Our target is a K-box domain-containing protein from the Andropogoneae grasses, and we may be looking at just one domain of it.

Here is its sequence: MNEIIDKYNTHSKNLGKTEQPSLDLNLEHSKYANLNEQLAEASLRLRQMRGEELEGLNVEELQQLEKNLESGLHRVLQTKDQQFLEQINDLERKWRSFFLHRNYRR

The site is a largely helical surface, where leucines and aromatic side chains lie among charged residues. We approach it with a 79-residue minibinder.

Here is the starting design: SEEIARLDREIGRLANELLSIDLIVRIRIKLYALALVSGPPSEETERHMRNLLESIDRAGAEFQRVDERYNRVVRERNA

In silico complex, binder last:
């Protein structure tokens, strides 16, 4: 016991530093894992803001995103050329017509 | 009855899916509009806008398929 322990006692001074760097390494590993999760979440949010991977959101999340975009778009459109407004309105009318045609066909 | 309860659950599921697709389309239209009026004209911006329009079209087709199934289940429930 003591002969192995003597090696570990000498290595224990280094083990203390190894334990200290090993504890620091474990803290750094945990920080990197947490940072990677945060980056993955931010990446998903950015893709969703580009209109991608929206199928993973529930109805309440989709409603909030749509409301936020409506508010933001309204502010931008107040300063924009009429021809852009017409293009946007045409696209929205096309979808609304398609959606309402569902009810008419019943 | 157990069969009617099963059909009512399916109707609810399909109604929720229709609502989700509608919201997704509305979001993509607003993102298209924001890209149209906010970004500088670039090849990447134009490609992004084309991708949005294509994804809107695909969502419209999916909406129609889900709506047809919804109506079929409603008719079966009411038979």
């Amino acid at each position: 016991m003591n002969e192995i322990i003597d090696k570990y006692n000498t290595h224990s001074k280094n083990l203390g530093k190894t334990e200290q760097p090993s504890l620091d390494l474990n803290l750094e590993h945990s920080k990197y894992a947490n940072l990677n999760e945060q980056l993955a979440e931010a990446s998903l949010r950015l893709r969703q803001m580009r209109g991608e991977e929206l199928e993973g959101l529930n109805v309440e999340e989709l409603q909030q995103l749509e409301k936020n975009l409506e508010s933001g778009l309204h502010r931008v459109l107040q300063t924009k050329d009429q021809q852009f407004l017409e293009q946007i309105n045409d696209l929205e009318r096309k979808w609304r017509s398609f959606f309402l045609h569902r009810n008419y066909r019943r | 009855s157990e069969e009617i309860a099963r059909l009512d659950r399916e109707i609810g599921r399909l109604a929720n899916e229709l609502l989700s697709i509608d919201l997704i389309v509305r979001i993509r239209i607003k993102l298209y509009a924001l890209a149209l009026v906010s970004g500088p004209p670039s090849e990447e911006t134009e490609r992004h806008m084309r991708n949005l329009l294509e994804s809107i079209d695909r969502a419209g087709a999916e909406f129609q398929r889900v709506d047809e199934r919804y109506n079929r289940v409603v008719r079966e429930r009411n038979a």

The binder's first helix lies against target residues such as Leu62, Glu66, Leu69 and Trp95, while its second reaches the target's Arg50 and Arg102. Every change in binding we discuss is a computational model's assessment of a predicted interface, so neither structures nor outcomes are measured. Each variant is built on, and compared with, the best binder so far, which we call the working design.

## Positions 30 and 32

We begin with lysine 30 to asparagine and tyrosine 32 to proline, and the variant ranks far worse. Originally, binder Lys30 lies along the target's Leu69, Glu70 and Leu73 and forms a salt bridge with Glu66, while binder Tyr32 touches target Leu91. The variant cannot be placed reliably, so its contacts are unknown. Proline probably disrupts the first helix, but either mutation could be costly.

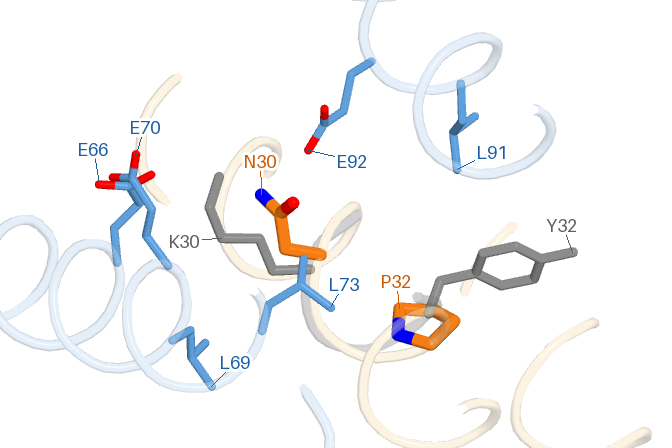
Lysine 30 to asparagine and tyrosine 32 to proline are overlaid on the earlier pose, with old side chains gray, new ones orange, and target residues including Glu66 and Leu91 blue. Only one of the repeated predictions is pictured each time, with dashes for its possible hydrogen bonds; the text goes by what most predictions agree on, which may be fewer bonds.

## Positions 16 and 29

Asparagine 16 to phenylalanine with isoleucine 29 to histidine ranks worse. Binder position 29 gives up its packing against the target's Leu91, Glu92 and Trp95. The binder also sits differently, with its once peripheral position 16 meeting target Ala42 and Leu46. A more polar side chain may suit the patch around position 29 poorly.

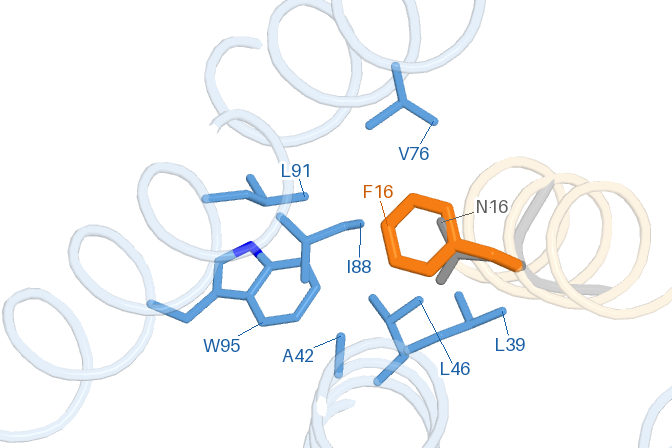
Asparagine 16 to phenylalanine appears near target Ala42, Leu46, Val76 and Ile88, with the old binder overlaid on the new pose.

## Positions 36 and 53

Next come leucine 36 to valine and leucine 53 to tyrosine, which together rank worse. The binder's shorter Val36 keeps target Phe84 but loses Gln87, and position 53 only grazes target Leu91 either way. Valine's shorter reach and weaker preference for helices may both matter.

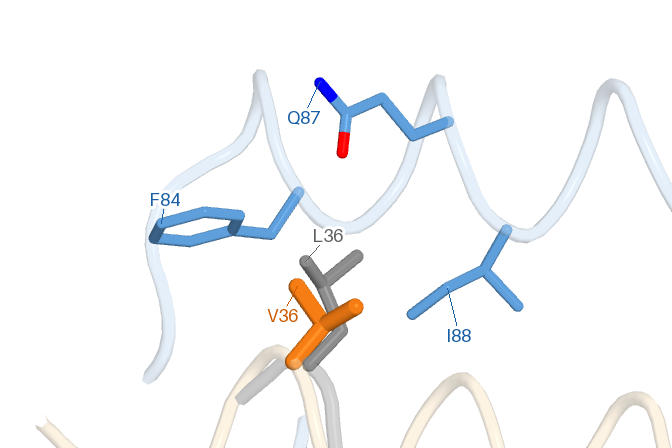
Leucine 36 to valine is shown beside target Phe84, Gln87 and Ile88.

## Positions 18 and 27

With leucine 18 to tyrosine and isoleucine 27 to tyrosine, the design ranks worse. Binder Ile27 nestles among the target's Leu54, Leu62, Leu65 and Leu69. Tyrosine there loses Leu62, although it hydrogen-bonds to the backbone of target Met49, and binder Tyr18 gains target Tyr104. Perhaps this leucine cluster prefers a compact aliphatic partner.

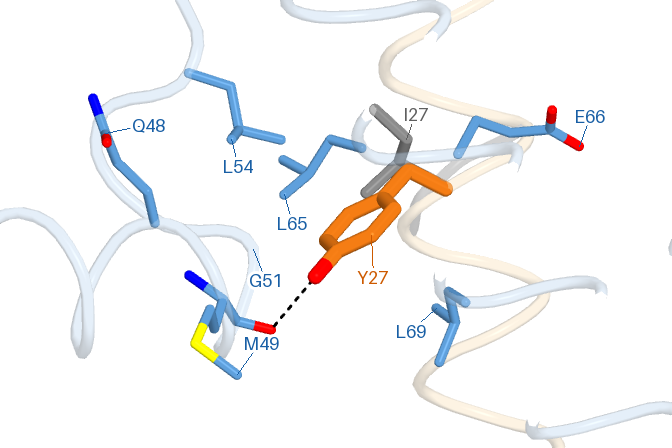
Isoleucine 27 to tyrosine is drawn among target Met49, Leu54, Leu65 and Leu69.

## Positions 24 and 52

Isoleucine 24 to methionine, paired with leucine 52 to serine, ranks worse. Binder Met24 keeps the same target neighbors, Leu54, Glu55 and Leu62, and position 52 loses only a glancing contact. Farther away, binder Asp67 loses its salt bridge to target Arg102, but the contacts at the mutated positions offer little explanation.

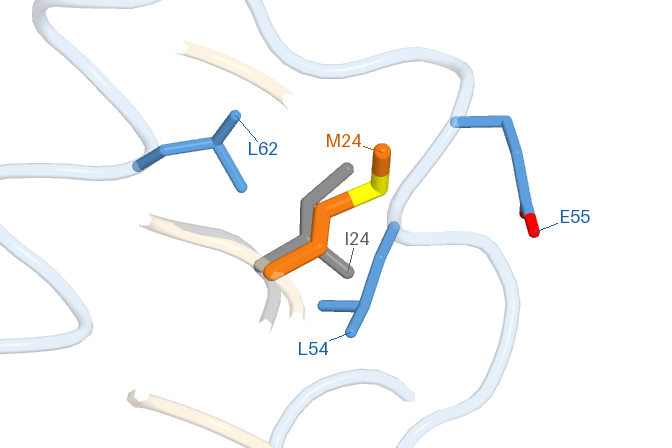
Isoleucine 24 to methionine faces target Leu54, Glu55 and Leu62.

## Positions 24 and 28

Now take isoleucine 24 to glutamine and arginine 28 to glutamine. This variant ranks worse. Binder Gln28 preserves the hydrogen bond to the backbone of target Gly51, but a neutral amide cannot replace arginine's salt bridge to target Glu55. Position 24 also loses that glutamate, so its release is a plausible cost.

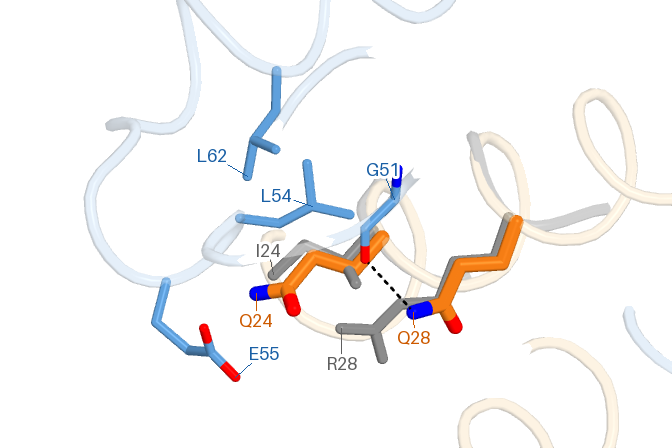
Isoleucine 24 to glutamine and arginine 28 to glutamine appear with target Gly51, Leu54, Glu55 and Leu62.

## Positions 23 and 31

The combination of leucine 23 to phenylalanine and leucine 31 to methionine ranks worse. Both positions keep their partners, with binder Phe23 adding target Val59 and Glu66, and binder Met31 adding target Gly51. These gains leave the result unexplained, and remind us that touching more residues need not mean fitting better.

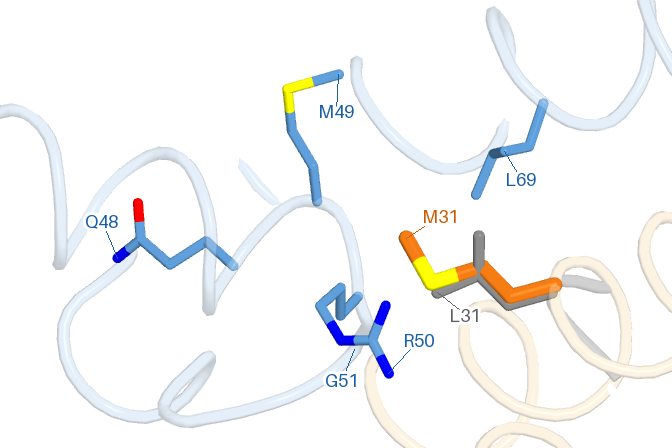
Leucine 31 to methionine sits beside target Met49, Arg50, Gly51 and Leu69.

## Positions 30 and 70

Lysine 30 to asparagine, this time with tyrosine 70 to leucine, ranks far worse. Binder Asn30 still touches target Leu69 and Leu73, but loses Glu70 and the salt bridge to Glu66. Since binder Tyr70 has little contact to lose, the likelier cause is the removal of lysine's long, positively charged side chain.

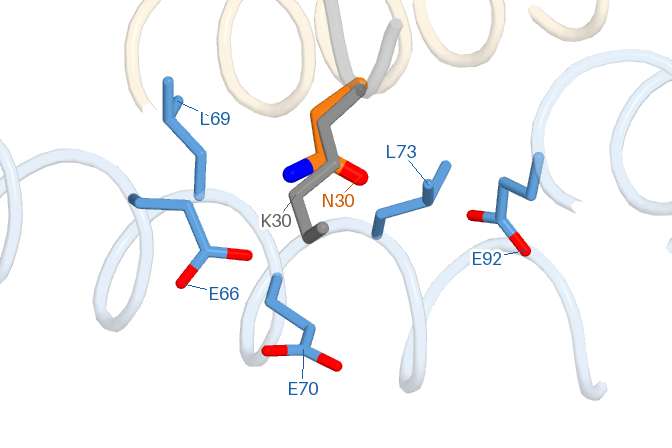
Lysine 30 to asparagine is shown with target Glu66, Leu69, Glu70 and Leu73.

## Positions 22 and 48

Aspartate 22 to glutamate with histidine 48 to tyrosine ranks better. Binder Asp22 hydrogen-bonds to target Trp95, whereas glutamate, one carbon longer, reaches target Tyr104 for a hydrogen bond and Arg105 for a salt bridge. On the second helix, Tyr48 stays against target Arg50 and adds a hydrogen bond to its backbone. Either could help, and both enter the working design.

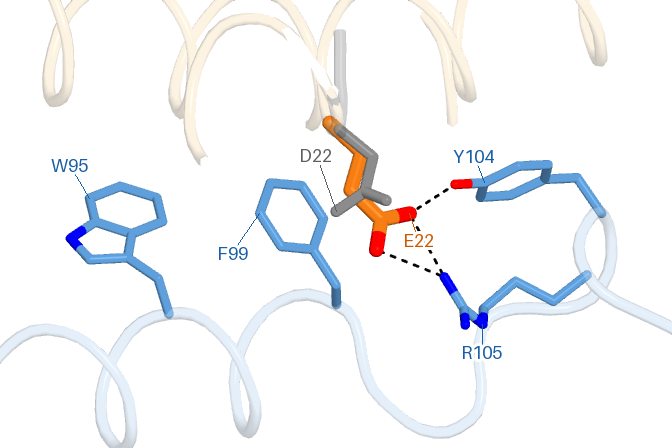
Aspartate 22 to glutamate is drawn with target Trp95, Phe99, Tyr104 and Arg105.

## Positions 53 and 63

On the second helix, leucine 53 to tyrosine plus phenylalanine 63 to leucine ranks worse. Binder Phe63 rests against the target's Phe98, Phe99, Arg102 and Tyr104, of which leucine keeps only Phe99. Binder position 53 trades packing on target Leu91 for a hydrogen bond to Lys94. The aromatic cluster seems to favor a broad ring.

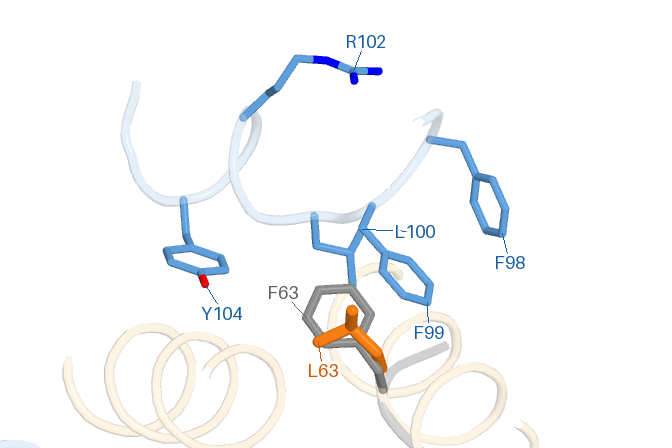
Phenylalanine 63 to leucine appears among target Phe98, Phe99, Arg102 and Tyr104.

## Positions 19 and 37

When we take leucine 19 to tryptophan and valine 37 to alanine, the variant ranks better. Binder Trp19 keeps target Val59 and extends to Tyr104. Binder Ala37 loses target Val76, yet retains Phe84 and its own backbone hydrogen bond to target Lys80. The larger ring may help, as may alanine's preference for helices, and we carry both forward.

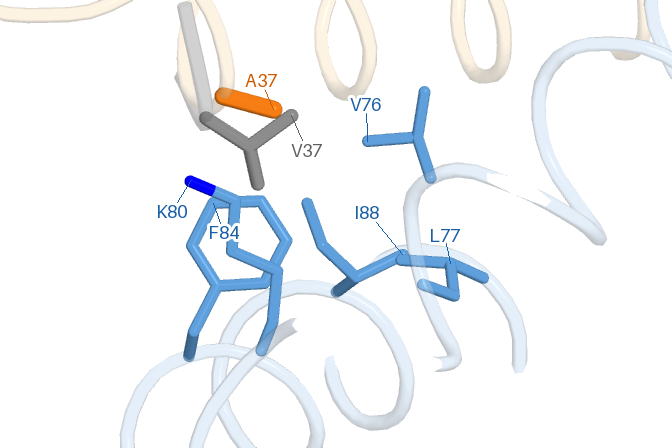
Valine 37 to alanine is shown near target Val76, Lys80 and Phe84.

## Positions 22 and 30

Glutamate 22 to tryptophan together with lysine 30 to tryptophan ranks far worse. Both rings find neighbors, including target Trp95 for position 22 and target Leu73 for position 30. However, the salt bridges these positions made to target Arg105 and Glu66 disappear, suggesting that hydrophobic bulk is a poor substitute for paired charges here.

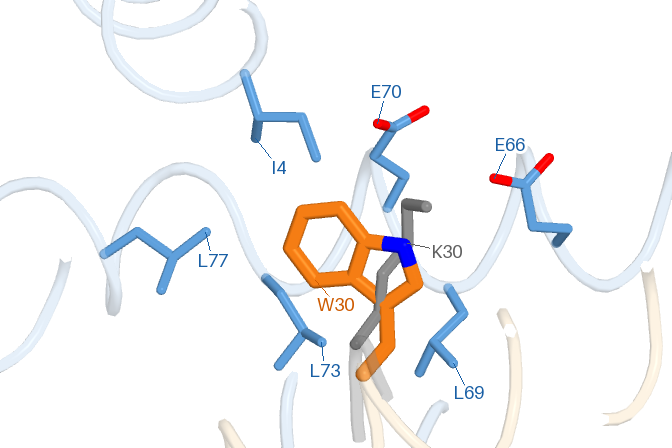
Lysine 30 to tryptophan is drawn beside target Glu66, Glu70, Leu73 and Leu77.

## Positions 22 and 37

The variant carrying glutamate 22 to aspartate and alanine 37 to isoleucine ranks far worse. Binder Asp22 returns to target Trp95, abandoning Tyr104 and Arg105, while binder Ile37 adds target Val76 and Leu77. Binder Arg26 also loses its salt bridge to target Glu66. This fits a preference for reach at 22 and small size at 37, though we cannot separate the two.

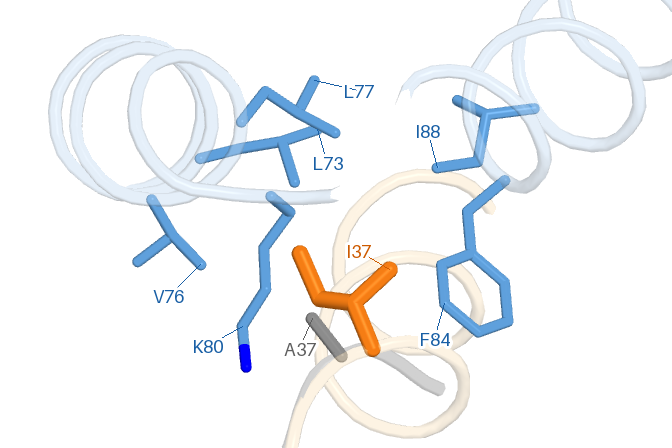
Alanine 37 to isoleucine appears with target Val76, Leu77, Lys80 and Phe84.

## Positions 23 and 63

Next, leucine 23 to alanine with phenylalanine 63 to histidine ranks worse. Binder Ala23 holds target Leu62 but loses Val59 and Gln63. Binder His63, like leucine before it, retains only target Phe99. Thinner hydrophobic packing is a reasonable explanation, particularly in the aromatic cluster.

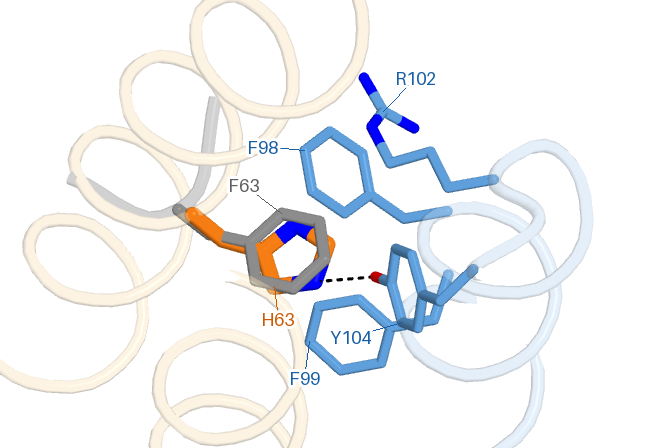
Phenylalanine 63 to histidine faces target Phe98, Phe99, Arg102 and Tyr104.

## Positions 34 and 70

Leucine 34 to isoleucine and tyrosine 70 to arginine give a variant that ranks worse. Binder position 34 touches target Leu73 either way. Binder Tyr70 by now lies against target Asn103 and Tyr104, and arginine exchanges that packing for hydrogen bonds to the target backbone at Arg102 and Asn103. Those bonds may not repay the loss of the ring.

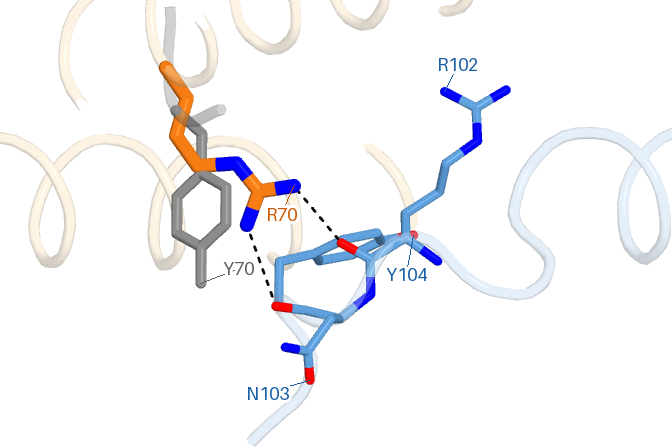
Tyrosine 70 to arginine is shown by target Arg102, Asn103 and Tyr104.

## Positions 15 and 23

With alanine 15 to arginine and leucine 23 to isoleucine, the design ranks better. Binder Ala15 scarcely reaches target Tyr104, whereas arginine lies against it and hydrogen-bonds to the target backbone at Tyr104 and Arg106. Binder Ile23 keeps only target Leu62, so arginine looks the likelier contributor, though neither is tested alone. Both join the working design.

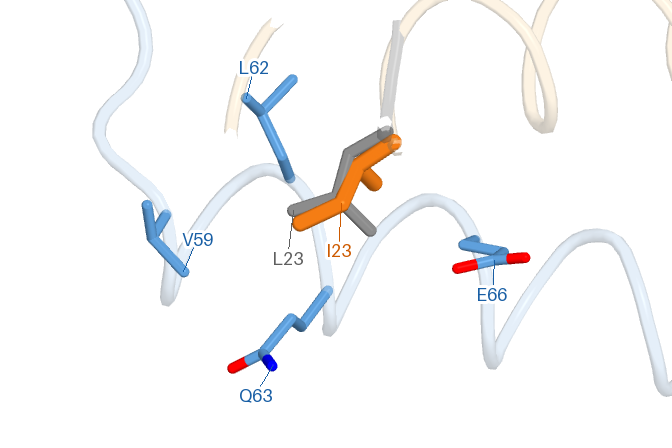
Leucine 23 to isoleucine is drawn with target Val59, Leu62, Gln63 and Glu66.

## Positions 26 and 32

Arginine 26 to lysine, alongside tyrosine 32 to methionine, ranks worse. Binder Lys26 keeps the positive charge but loses the salt bridge to target Glu66, and binder Met32 only brushes target Leu91, where tyrosine packs. Arginine's reach and tyrosine's flat surface may each be hard to replace.

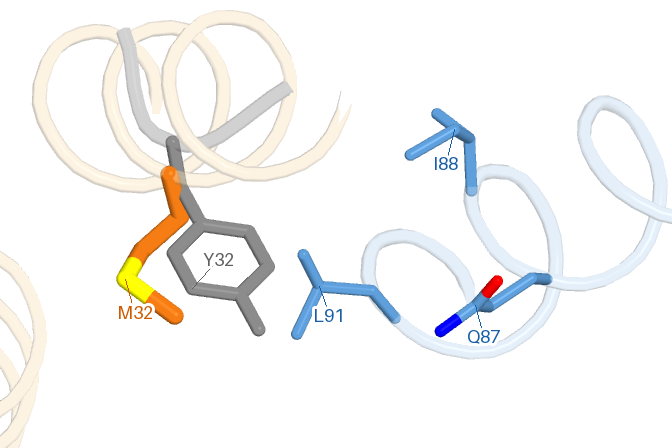
Tyrosine 32 to methionine sits near target Gln87, Ile88 and Leu91.

## Positions 18 and 26

The pairing of leucine 18 to glutamate and arginine 26 to glutamate ranks worse. Binder Glu26 puts a negative charge beside target Glu66, probably turning attraction into repulsion. Binder position 18 swaps packing on target Tyr104 for a salt bridge to Arg106, while binder Arg15 loses its hydrogen bonds to both.

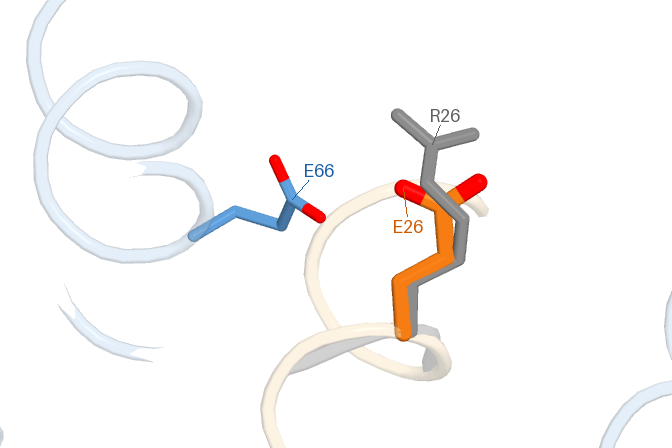
Arginine 26 to glutamate is shown opposite target Glu66.

## What the predictions favor

The best design overall ranks far better than the start, and its interface is predicted with confidence. It carries alanine 15 to arginine, leucine 19 to tryptophan, aspartate 22 to glutamate, leucine 23 to isoleucine, valine 37 to alanine and histidine 48 to tyrosine.

Here is its sequence: SEEIARLDREIGRLRNELWSIEIIVRIRIKLYALALASGPPSEETERYMRNLLESIDRAGAEFQRVDERYNRVVRERNA

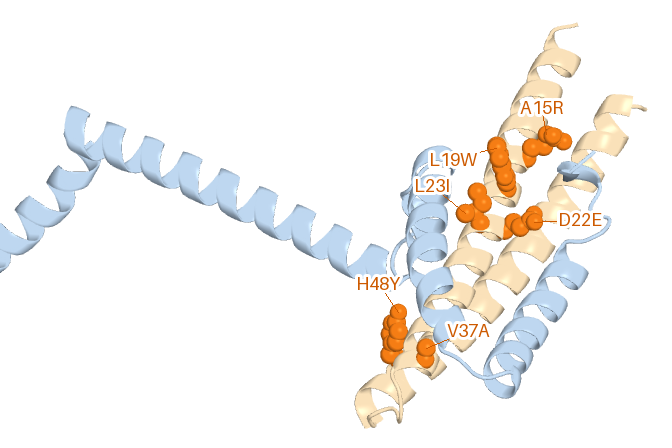
The final complex shows the target in pale blue and the binder in pale orange, with side chains that differ from the start as orange spheres.

Because the mutations come in pairs, our lessons about single positions are inferences. The predictions favor an aliphatic core on the first helix, with Ile24 and Ile27 against the target's leucines and Ile29 against target Leu91 and Trp95. Around it they favor long, complementary charges: binder Arg26 and Lys30 for target Glu66, binder Arg28 for target Glu55, and binder Glu22 for target Arg105.

At the target's aromatic C-terminal end, the binder appears well served by rings at 63 and 70 and by an arginine at 15 that reaches the backbone. Elsewhere, the favored binder has tryptophan at 19, tyrosine at 48 and a small alanine at 37. The changes to avoid, by these predictions, are breaking those salt bridges, placing an acid beside target Glu66, putting proline in the first helix, and bringing polar or bulky aromatic side chains into the aliphatic core.